Substitutions in a nanobody designed against an ArsR-type helix-turn-helix domain

Target, an HTH ArsR-type domain-containing protein from Micrococcaceae (possibly one domain of it): MAIGLMGNRARVDILRRLSMLGPSTIGRLQAAVDISRPSLNRHLDFLAEAGLVQTDPPAGMRHGKDVVYMVQSSRVRELTQEYISYVEGL

Starting nanobody (VHH): QVQLVETGGGLVQAGGSLRLSCAASGNITRIEWMGWFRQAPGKQRELVAAITSGGIINYADSVKGRFTISRDNTKGSVYLQMNSLKPEDTAVYYCAANIYYSSGYGRIYWGRGTQVTVSS

Predicted starting complex, target first:
């Protein structure tokens, strides 16, 4: 899980940009990243399934540009710590 | 533990103004962003405005130029000045924030909401 995130530059860049912007629609986020809409959707789906991004409305009820994406900072910190522990042999 | 409390809602005539306030309470160490969402009857909740700790502000297109968000980091408070109100602004307004409390555990919190009603 943490390795899949840390090994994907696009996903890390999306998390960074979303953290800087605060709650954002996909259109606002796309304007801040150089990623096609289909690729951004796929990465956001991954991040939401991993619990790194929360949506309003919830993931199963998404309606395109009306969905608001928010970083789950606690989950990001947890996964980063898991990655560090893995690297250190713990 | 952590609570968000909205105040300032009410009934106002079209063209009027209201100021919403939201205060975060609890053993808070950091607030990443604070903002306002609204939900009108029969509609999906939508983002109205948000402001990050870095000062990045996001407004919904429908409120730009009429609404102003501001925050007092020392009080853990966010405000929404709503001018030139329209009947379509009628909704329950929810405060939301990404808050770290004393354990260092960060979560997104939601207030109970305050009703804003704009009469024509």
């Amino acid at each position: 899980m943490a390795i899949g995130l840390m090994g994907n530059r696009a996903r890390v860049d999306i998390l960074r940009r979303l953290s800087m912007l605060g709650p954002s629609t996909i259109g606002r986020l796309q304007a801040a990243v150089d990623i096609s809409r289909p690729s951004l959707n796929r990465h956001l789906d991954f991040l939401a399934e991993a619990g790194l991004v929360q949506t309003d409305p919830p993931a199963g009820m998404r309606h395109g540009k009306d969905v608001v994406y928010m970083v789950q900072s606690s989950r990001v910190r947890e996964l980063t710590q898991e990655y560090i522990s893995y690297v250190e042999g713990l | 533990q952590v609570q968000l409390v909205e105040t300032g809602g009410g009934l106002v005539q079209a063209g009027g103004s209201l100021r919403l306030s939201c205060a975060a309470s609890g053993n808070i160490t950091r607030i990443e962003w604070m903002g306002w969402f609204r939900q009108a009857p029969g509609k999906q909740r939508e983002l109205v405005a948000a402001i990050t700790s870095g000062g990045i502000i996001n407004y919904a297109d429908s409120v730009k130029g009429r609404f102003t968000i501001s925050r007092d980091n020392t009080k853990g408070s966010v405000y929404l000045q709503m001018n030139s109100l329209k009947p379509e602004d009628t909704a329950v307004y929810y405060c939301a924030a990404n808050i770290y409390y004393s354990s260092g555990y960060g979560r997104i919190y939601w207030g109970r909401g305050t009703q804003v009603t704009v009469s024509s």

The target site comprised helical residues (M20, L21, R28, S73, S74, R77), strand residues (Q54, D56, V68, M70, V71) and adjoining loops, including G22, P23, P57 and Q72. Numbering is sequential along each chain and follows no antibody scheme. All structures and binding outcomes described here were computed by a predictive model, and none was measured.

In the starting complex, the nanobody's W33, L47 and A50 gathered around target P23, while its framework residues F37, Q44 and W110 rested on target V68, P57 and D56, respectively. Framework R45 formed a salt bridge with target D56. CDR2 met target L21, P23 and R28, and CDR3 reached target Q54, M70, S73, S74 and R77. Each mutant was built on, and compared with, the best design up to that point, called the working design. All substitutions were in the nanobody.

Mutant 1. T52->D + Y105->I was predicted to weaken binding severely. In CDR2, T52 had lain at the edge of target M20, L21 and G22, and in CDR3 the Y105 ring had rested against target S74. The mutant could not be placed reliably on the target, so its contacts were unknown. A carboxylate beside a largely nonpolar patch and the loss of an aromatic ring were both plausible costs, but the pair did not separate them.

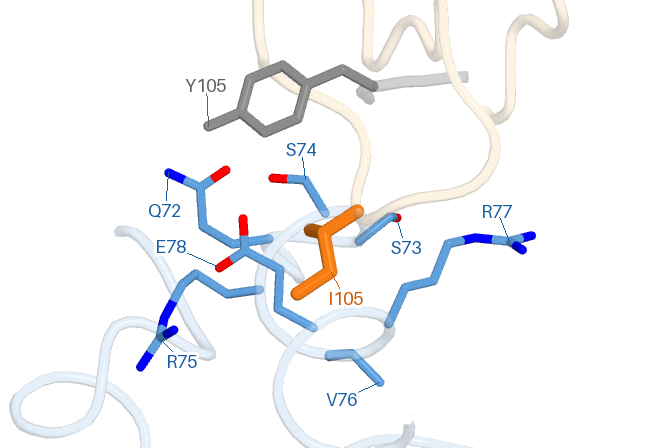
Y105->I near target S73, S74 and R77, with the mutant laid onto the earlier pose and the old side chain in gray, the new one in orange and target residues in blue. Each close-up shows one of several predicted models, with close polar atoms joined by dashes; some don't hold up in repeat predictions, and the text doesn't count them.

Mutant 2. I57->L, in CDR2, gave a poorer predicted binder. I57 had only grazed target R28, whereas L57 grazed target Q54 in a complex with a different pose. Moving the side-chain branch away from the backbone may have altered the local conformation, but such marginal contacts did not explain the result.

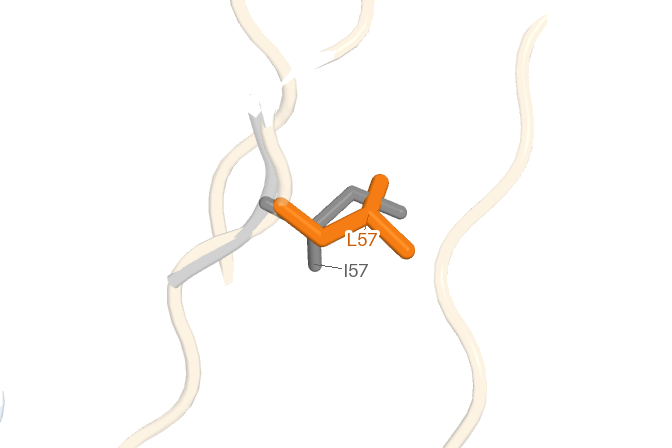
I57->L with the old binder laid onto the new pose, where no target residue is close enough to be drawn.

Mutant 3. G106->D, in CDR3, was expected to help. Glycine had offered only a backbone hydrogen bond to target S74. The aspartate side chain lay against target S73 and hydrogen-bonded to the backbone of target S73 and S74 and to the S74 hydroxyl, while its own backbone bonded to target Q72. These serines begin a helix, where exposed backbone amides suit a short hydrogen-bond acceptor, and this probably explained the gain. Nanobody L47 also gained contact with target V68, although N98 lost its hydrogen bond to target S73, and Y100 and Y105 loosened from target S73 and S74, respectively. The mutant became the working design.

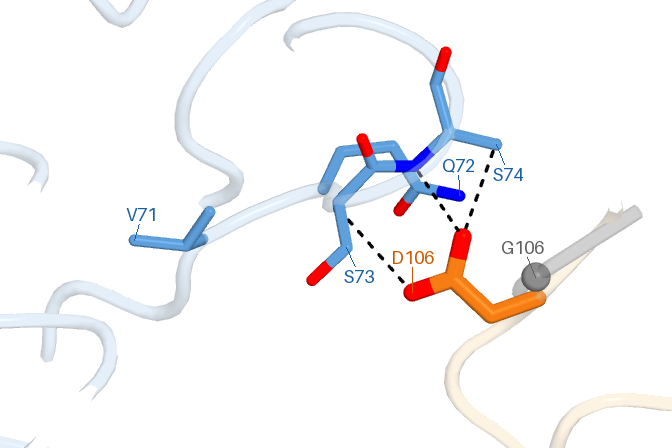
G106->D beside target V71, Q72, S73 and S74.

Mutant 4. T52->D + D106->E was expected to hurt greatly. No dependable complex emerged. Glutamate kept the charge of D106 but added a methylene, which could have carried the carboxylate past its hydrogen-bond partners at target S73 and S74. However, the substitution placing aspartate beside target M20 to G22 was shared with mutant 1 and might have been sufficient to cause the loss.

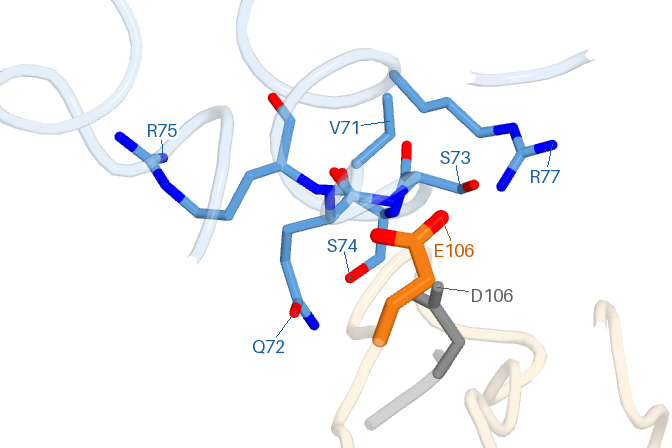
D106->E near target Q72, S73 and S74, with the mutant laid onto the earlier pose.

Mutant 5. Binding was predicted to weaken with T52->S + I108->V. Each substitution removed a methyl group. S52 still brushed target M20 but no longer L21 or G22, and V108 in CDR3 retained the isoleucine's contacts with target Q54 and M70. Elsewhere, nanobody I56 gained contact with target M20, and L47 lost contact with target V68. Looser nonpolar packing was a reasonable inference, although it could not be assigned to either position.

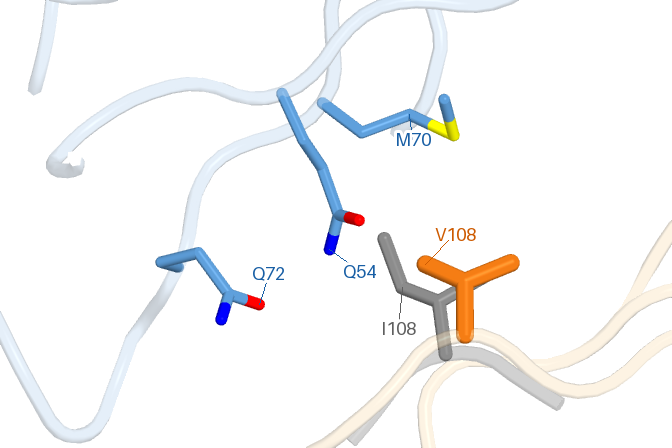
I108->V beside target Q54, M70 and Q72.

Mutant 6. D106->H + R107->N yielded a poorer predicted binder. H106 still hydrogen-bonded to the backbone of target S73 and S74, and its ring extended to target R77. It lacked the aspartate's bond to the S74 hydroxyl, and its backbone bonded to target S74 instead of Q72. The adjacent N107, like the arginine before it, only skimmed target Q72. The changed contacts suggested that a ring suited the start of the helix less well than a compact acceptor, though a contribution from N107 remained possible.

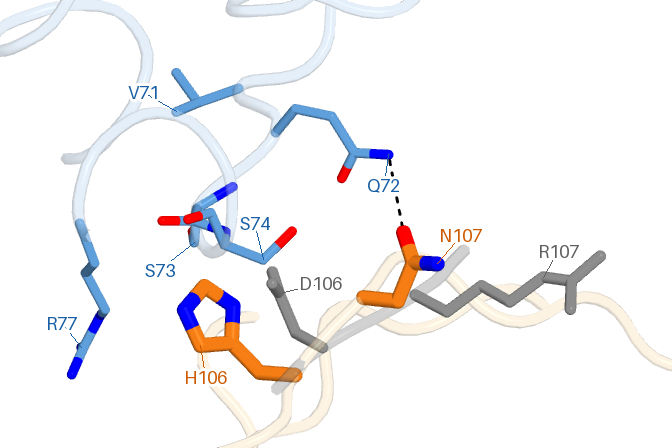
D106->H + R107->N beside target Q72, S73, S74 and R77.

Mutant 7. T52->Y was predicted to weaken binding drastically. The model found no credible arrangement of the two chains, and here the substitution had been made alone. Although threonine made only light contact with target M20, L21 and G22, there was probably too little room beside them for a phenol ring. Together with the aspartate and serine mutants, this suggested that the position was sensitive to both size and chemistry.

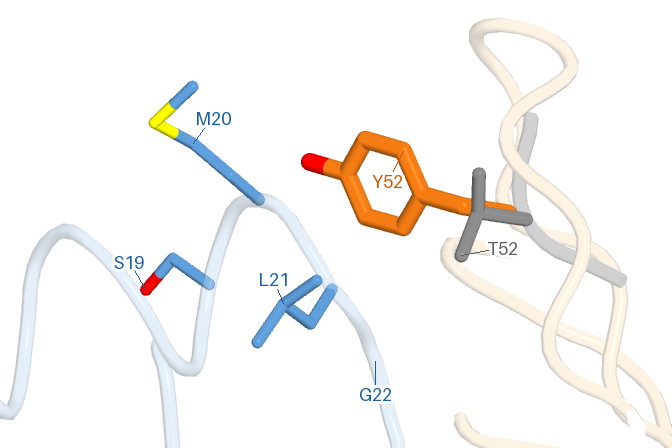
T52->Y beside target S19, M20, L21 and G22.

Mutant 8. N98->L + D106->E produced a much poorer predicted binder. Its pose was too uncertain for contacts to be assigned. N98, in CDR3, had sat close to target V71 and S73, and leucine removed its capacity for side-chain hydrogen bonding. Glutamate again lengthened the side chain facing target S73 and S74. Both mutants containing E106 had fared badly, consistent with a need for short reach, but each carried another substitution that could have been responsible.

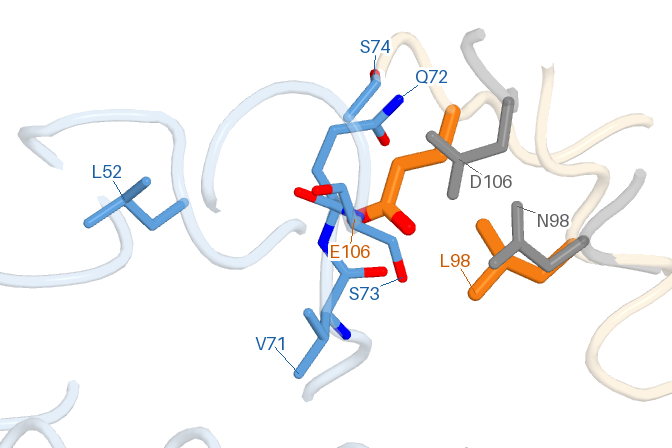
N98->L + D106->E near target V71, Q72, S73 and S74, with the mutant laid onto the earlier pose.

Mutant 9. I56->V + Y100->W was predicted to strengthen binding. In CDR2, V56 preserved the isoleucine's contact with target L21. In CDR3, Y100 had been only loosely associated with target S73 and R77, whereas W100 lay against target S73 and S74. The broader indole probably covered this helical surface more fully, although its effect was not isolated from that of the valine. Both substitutions entered the working design.

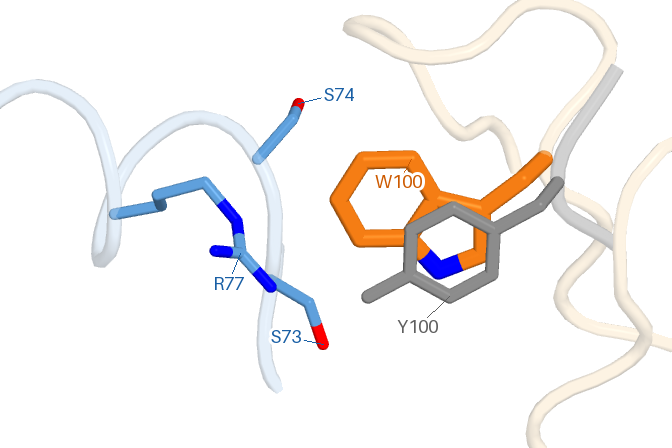
Y100->W beside target S73, S74 and R77.

Mutant 10. A large weakening of binding was predicted for G104->P + I108->T. The mutant had no well-defined position on the target. G104 had been marginally in contact with target S74, and proline would have restricted the backbone conformations available to CDR3. Threonine put a hydroxyl where I108 had presented a hydrocarbon surface to target Q54 and M70. Either loop distortion or poorer packing could have accounted for the outcome.

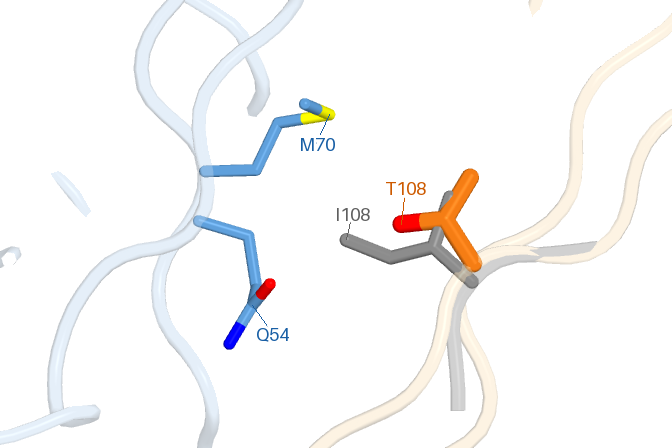
I108->T near target Q54 and M70, with the mutant laid onto the earlier pose.

Mutant 11. V56->R + R107->Y was expected to hurt considerably. No reliable binding mode was obtained. Arginine replaced the small nonpolar group touching target L21 with a long, positive side chain, in the vicinity of the similarly charged target R28. Tyrosine introduced a bulky ring where R107 had just reached target Q72. The charge mismatch was a plausible but unproven cause.

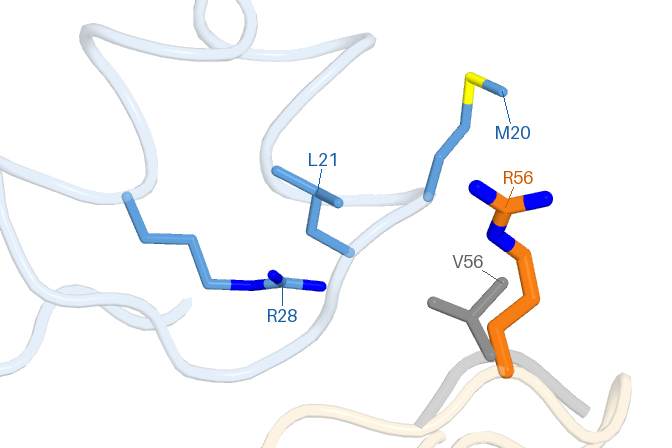
V56->R near target M20, L21 and R28, with the mutant laid onto the earlier pose.

Mutant 12. Y105->I + R107->Y was a far poorer predicted binder. I105 kept the tyrosine's faint contact with target S74, while Y107 lost the arginine's light touch on target Q72 and found no stable partner. The intervening D106 lost its backbone and side-chain hydrogen bonds to target Q72. Nanobody N58 gained a bond to the backbone of target L21 but no longer lay against target R28. Residues with little direct contact thus appeared to matter, perhaps by holding CDR3 in register.

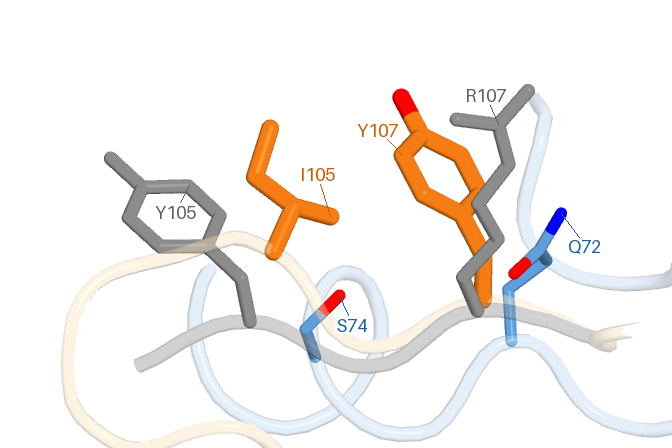
Y105->I + R107->Y beside target Q72 and S74.

Mutant 13. R107->H left predicted binding essentially unchanged. Histidine, like arginine, made only glancing contact with target Q72. The length and full positive charge of arginine therefore seemed dispensable at this peripheral position. The working design retained R107.

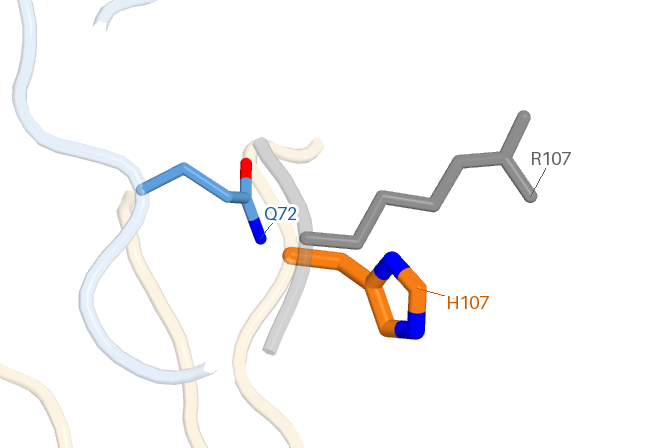
R107->H beside target Q72.

Mutant 14. D106->S + R107->D gave a better predicted binder. S106 gave up the aspartate's contacts with target Q72 and S73 and concentrated on target S74, bonding through its own backbone and side chain and engaging both the backbone and hydroxyl of that residue. D107 lightly touched target Q54 as well as Q72. Nanobody N98 recovered its hydrogen bond to target S73, and W33 gained contact with target G22. A smaller polar residue may have let the loop settle more closely, but the charge reversal at position 107 could also have contributed. This pair was carried into the working design.

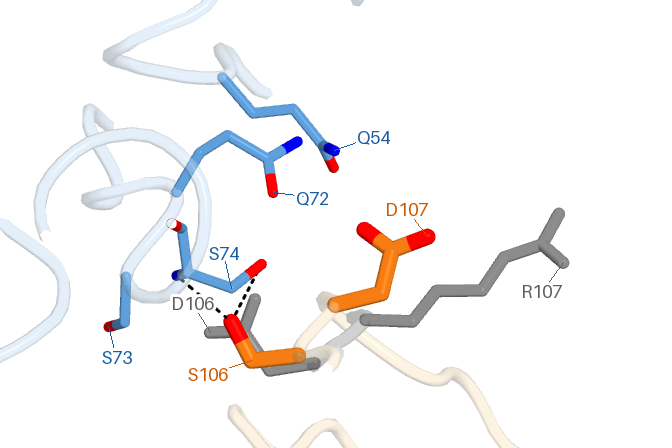
D106->S + R107->D beside target Q54, Q72, S73 and S74.

Mutant 15. N58->Y + D107->R was predicted to weaken binding sharply. The complex could not be modelled with confidence. N58, in CDR2, had hydrogen-bonded to the backbone of target P23 and to target R28, an arrangement that the much longer tyrosine was unlikely to reproduce. Arginine at position 107, near target Q54 and Q72, had been tolerated in earlier designs, making N58->Y the likelier cause, although R107 had not previously been paired with S106.

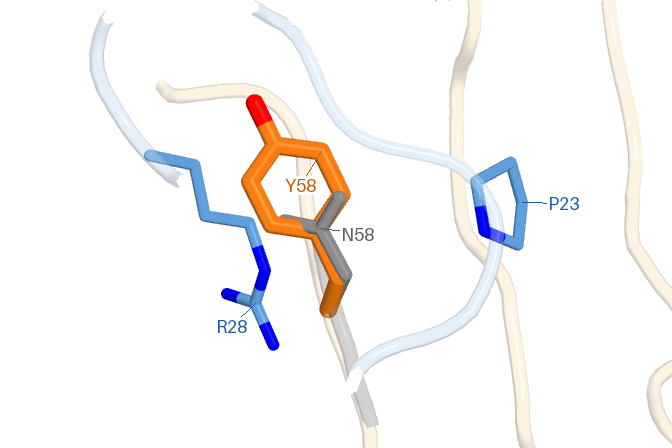
N58->Y near target P23 and R28, with the mutant laid onto the earlier pose.

Mutant 16. V56->I + W100->F was expected to hurt. I56 contacted target L21 just as valine had. W100 had by then spanned target S73, S74 and R77, and the smaller F100 kept S73 and R77 but lost S74. This agreed with mutant 9 in suggesting an advantage for the larger ring, but position 56 changed in both mutants, so the two effects remained unresolved.

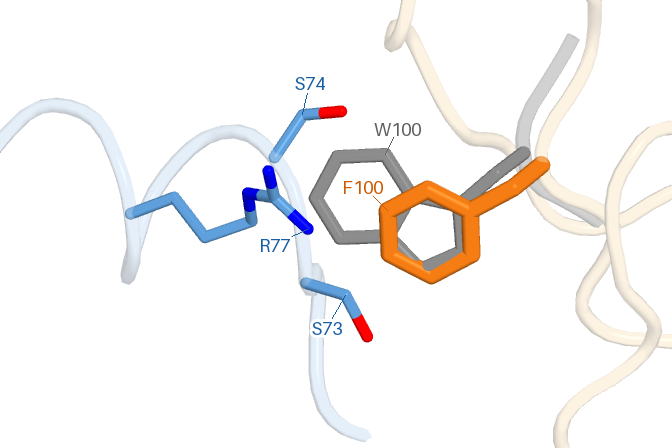
W100->F beside target S73, S74 and R77.

The best design overall was mutant 14, which differed from the start by I56->V + Y100->W + G106->S + R107->D. It was a far better predicted binder than the starting nanobody, and its interface was modelled with confidence.

Final nanobody: QVQLVETGGGLVQAGGSLRLSCAASGNITRIEWMGWFRQAPGKQRELVAAITSGGVINYADSVKGRFTISRDNTKGSVYLQMNSLKPEDTAVYYCAANIWYSSGYSDIYWGRGTQVTVSS

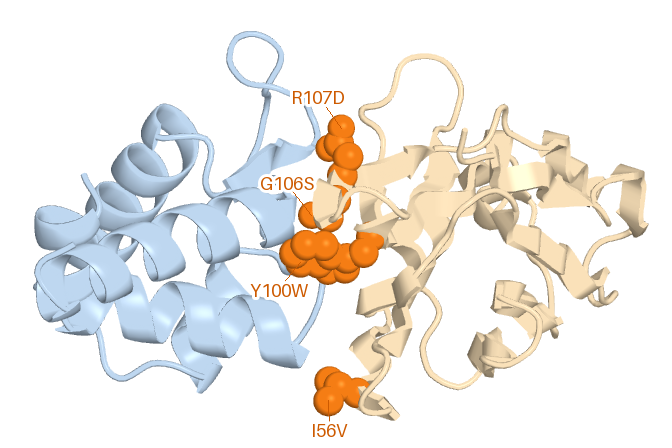
The whole final complex, with the target in pale blue, the nanobody in pale orange and the side chains that differ from the start as orange spheres.

Overall, the predictions favored nonpolar coverage of the target's loop and strand surfaces, combined with short polar groups at the start of its S73 helix. Nanobody W33, F37, L47 and A50 covered target G22, P23, V68 and M70, while Q44 met target P57 and both R45 and W110 engaged target D56. These positions were never varied, so their importance was inferred from contacts alone.

Among the varied nanobody positions, the favored combination had a small polar residue at 106 (serine, or aspartate) to hydrogen-bond with target S74, and a broad aromatic at 100 (tryptophan) across target S73, S74 and R77. It had compact hydrophobic residues at 56 (valine) and 108 (isoleucine), facing target L21 and M70, respectively. It also kept asparagines at 58, for target P23 and R28, and at 98, for target S73. Position 107 accommodated arginine, histidine or, alongside S106, aspartate.

The clearest substitutions to avoid, each tested alone, were T52->Y and, to a lesser degree, I57->L. Evidence from pairs also argued against aspartate at 52, arginine at 56, tyrosine at 58 or 107, leucine at 98, proline at 104, isoleucine at 105, longer side chains at 106, and smaller or polar ones at 108. The predictions further favored caution with lightly contacting residues such as T52, where a change could disturb the whole modelled interface.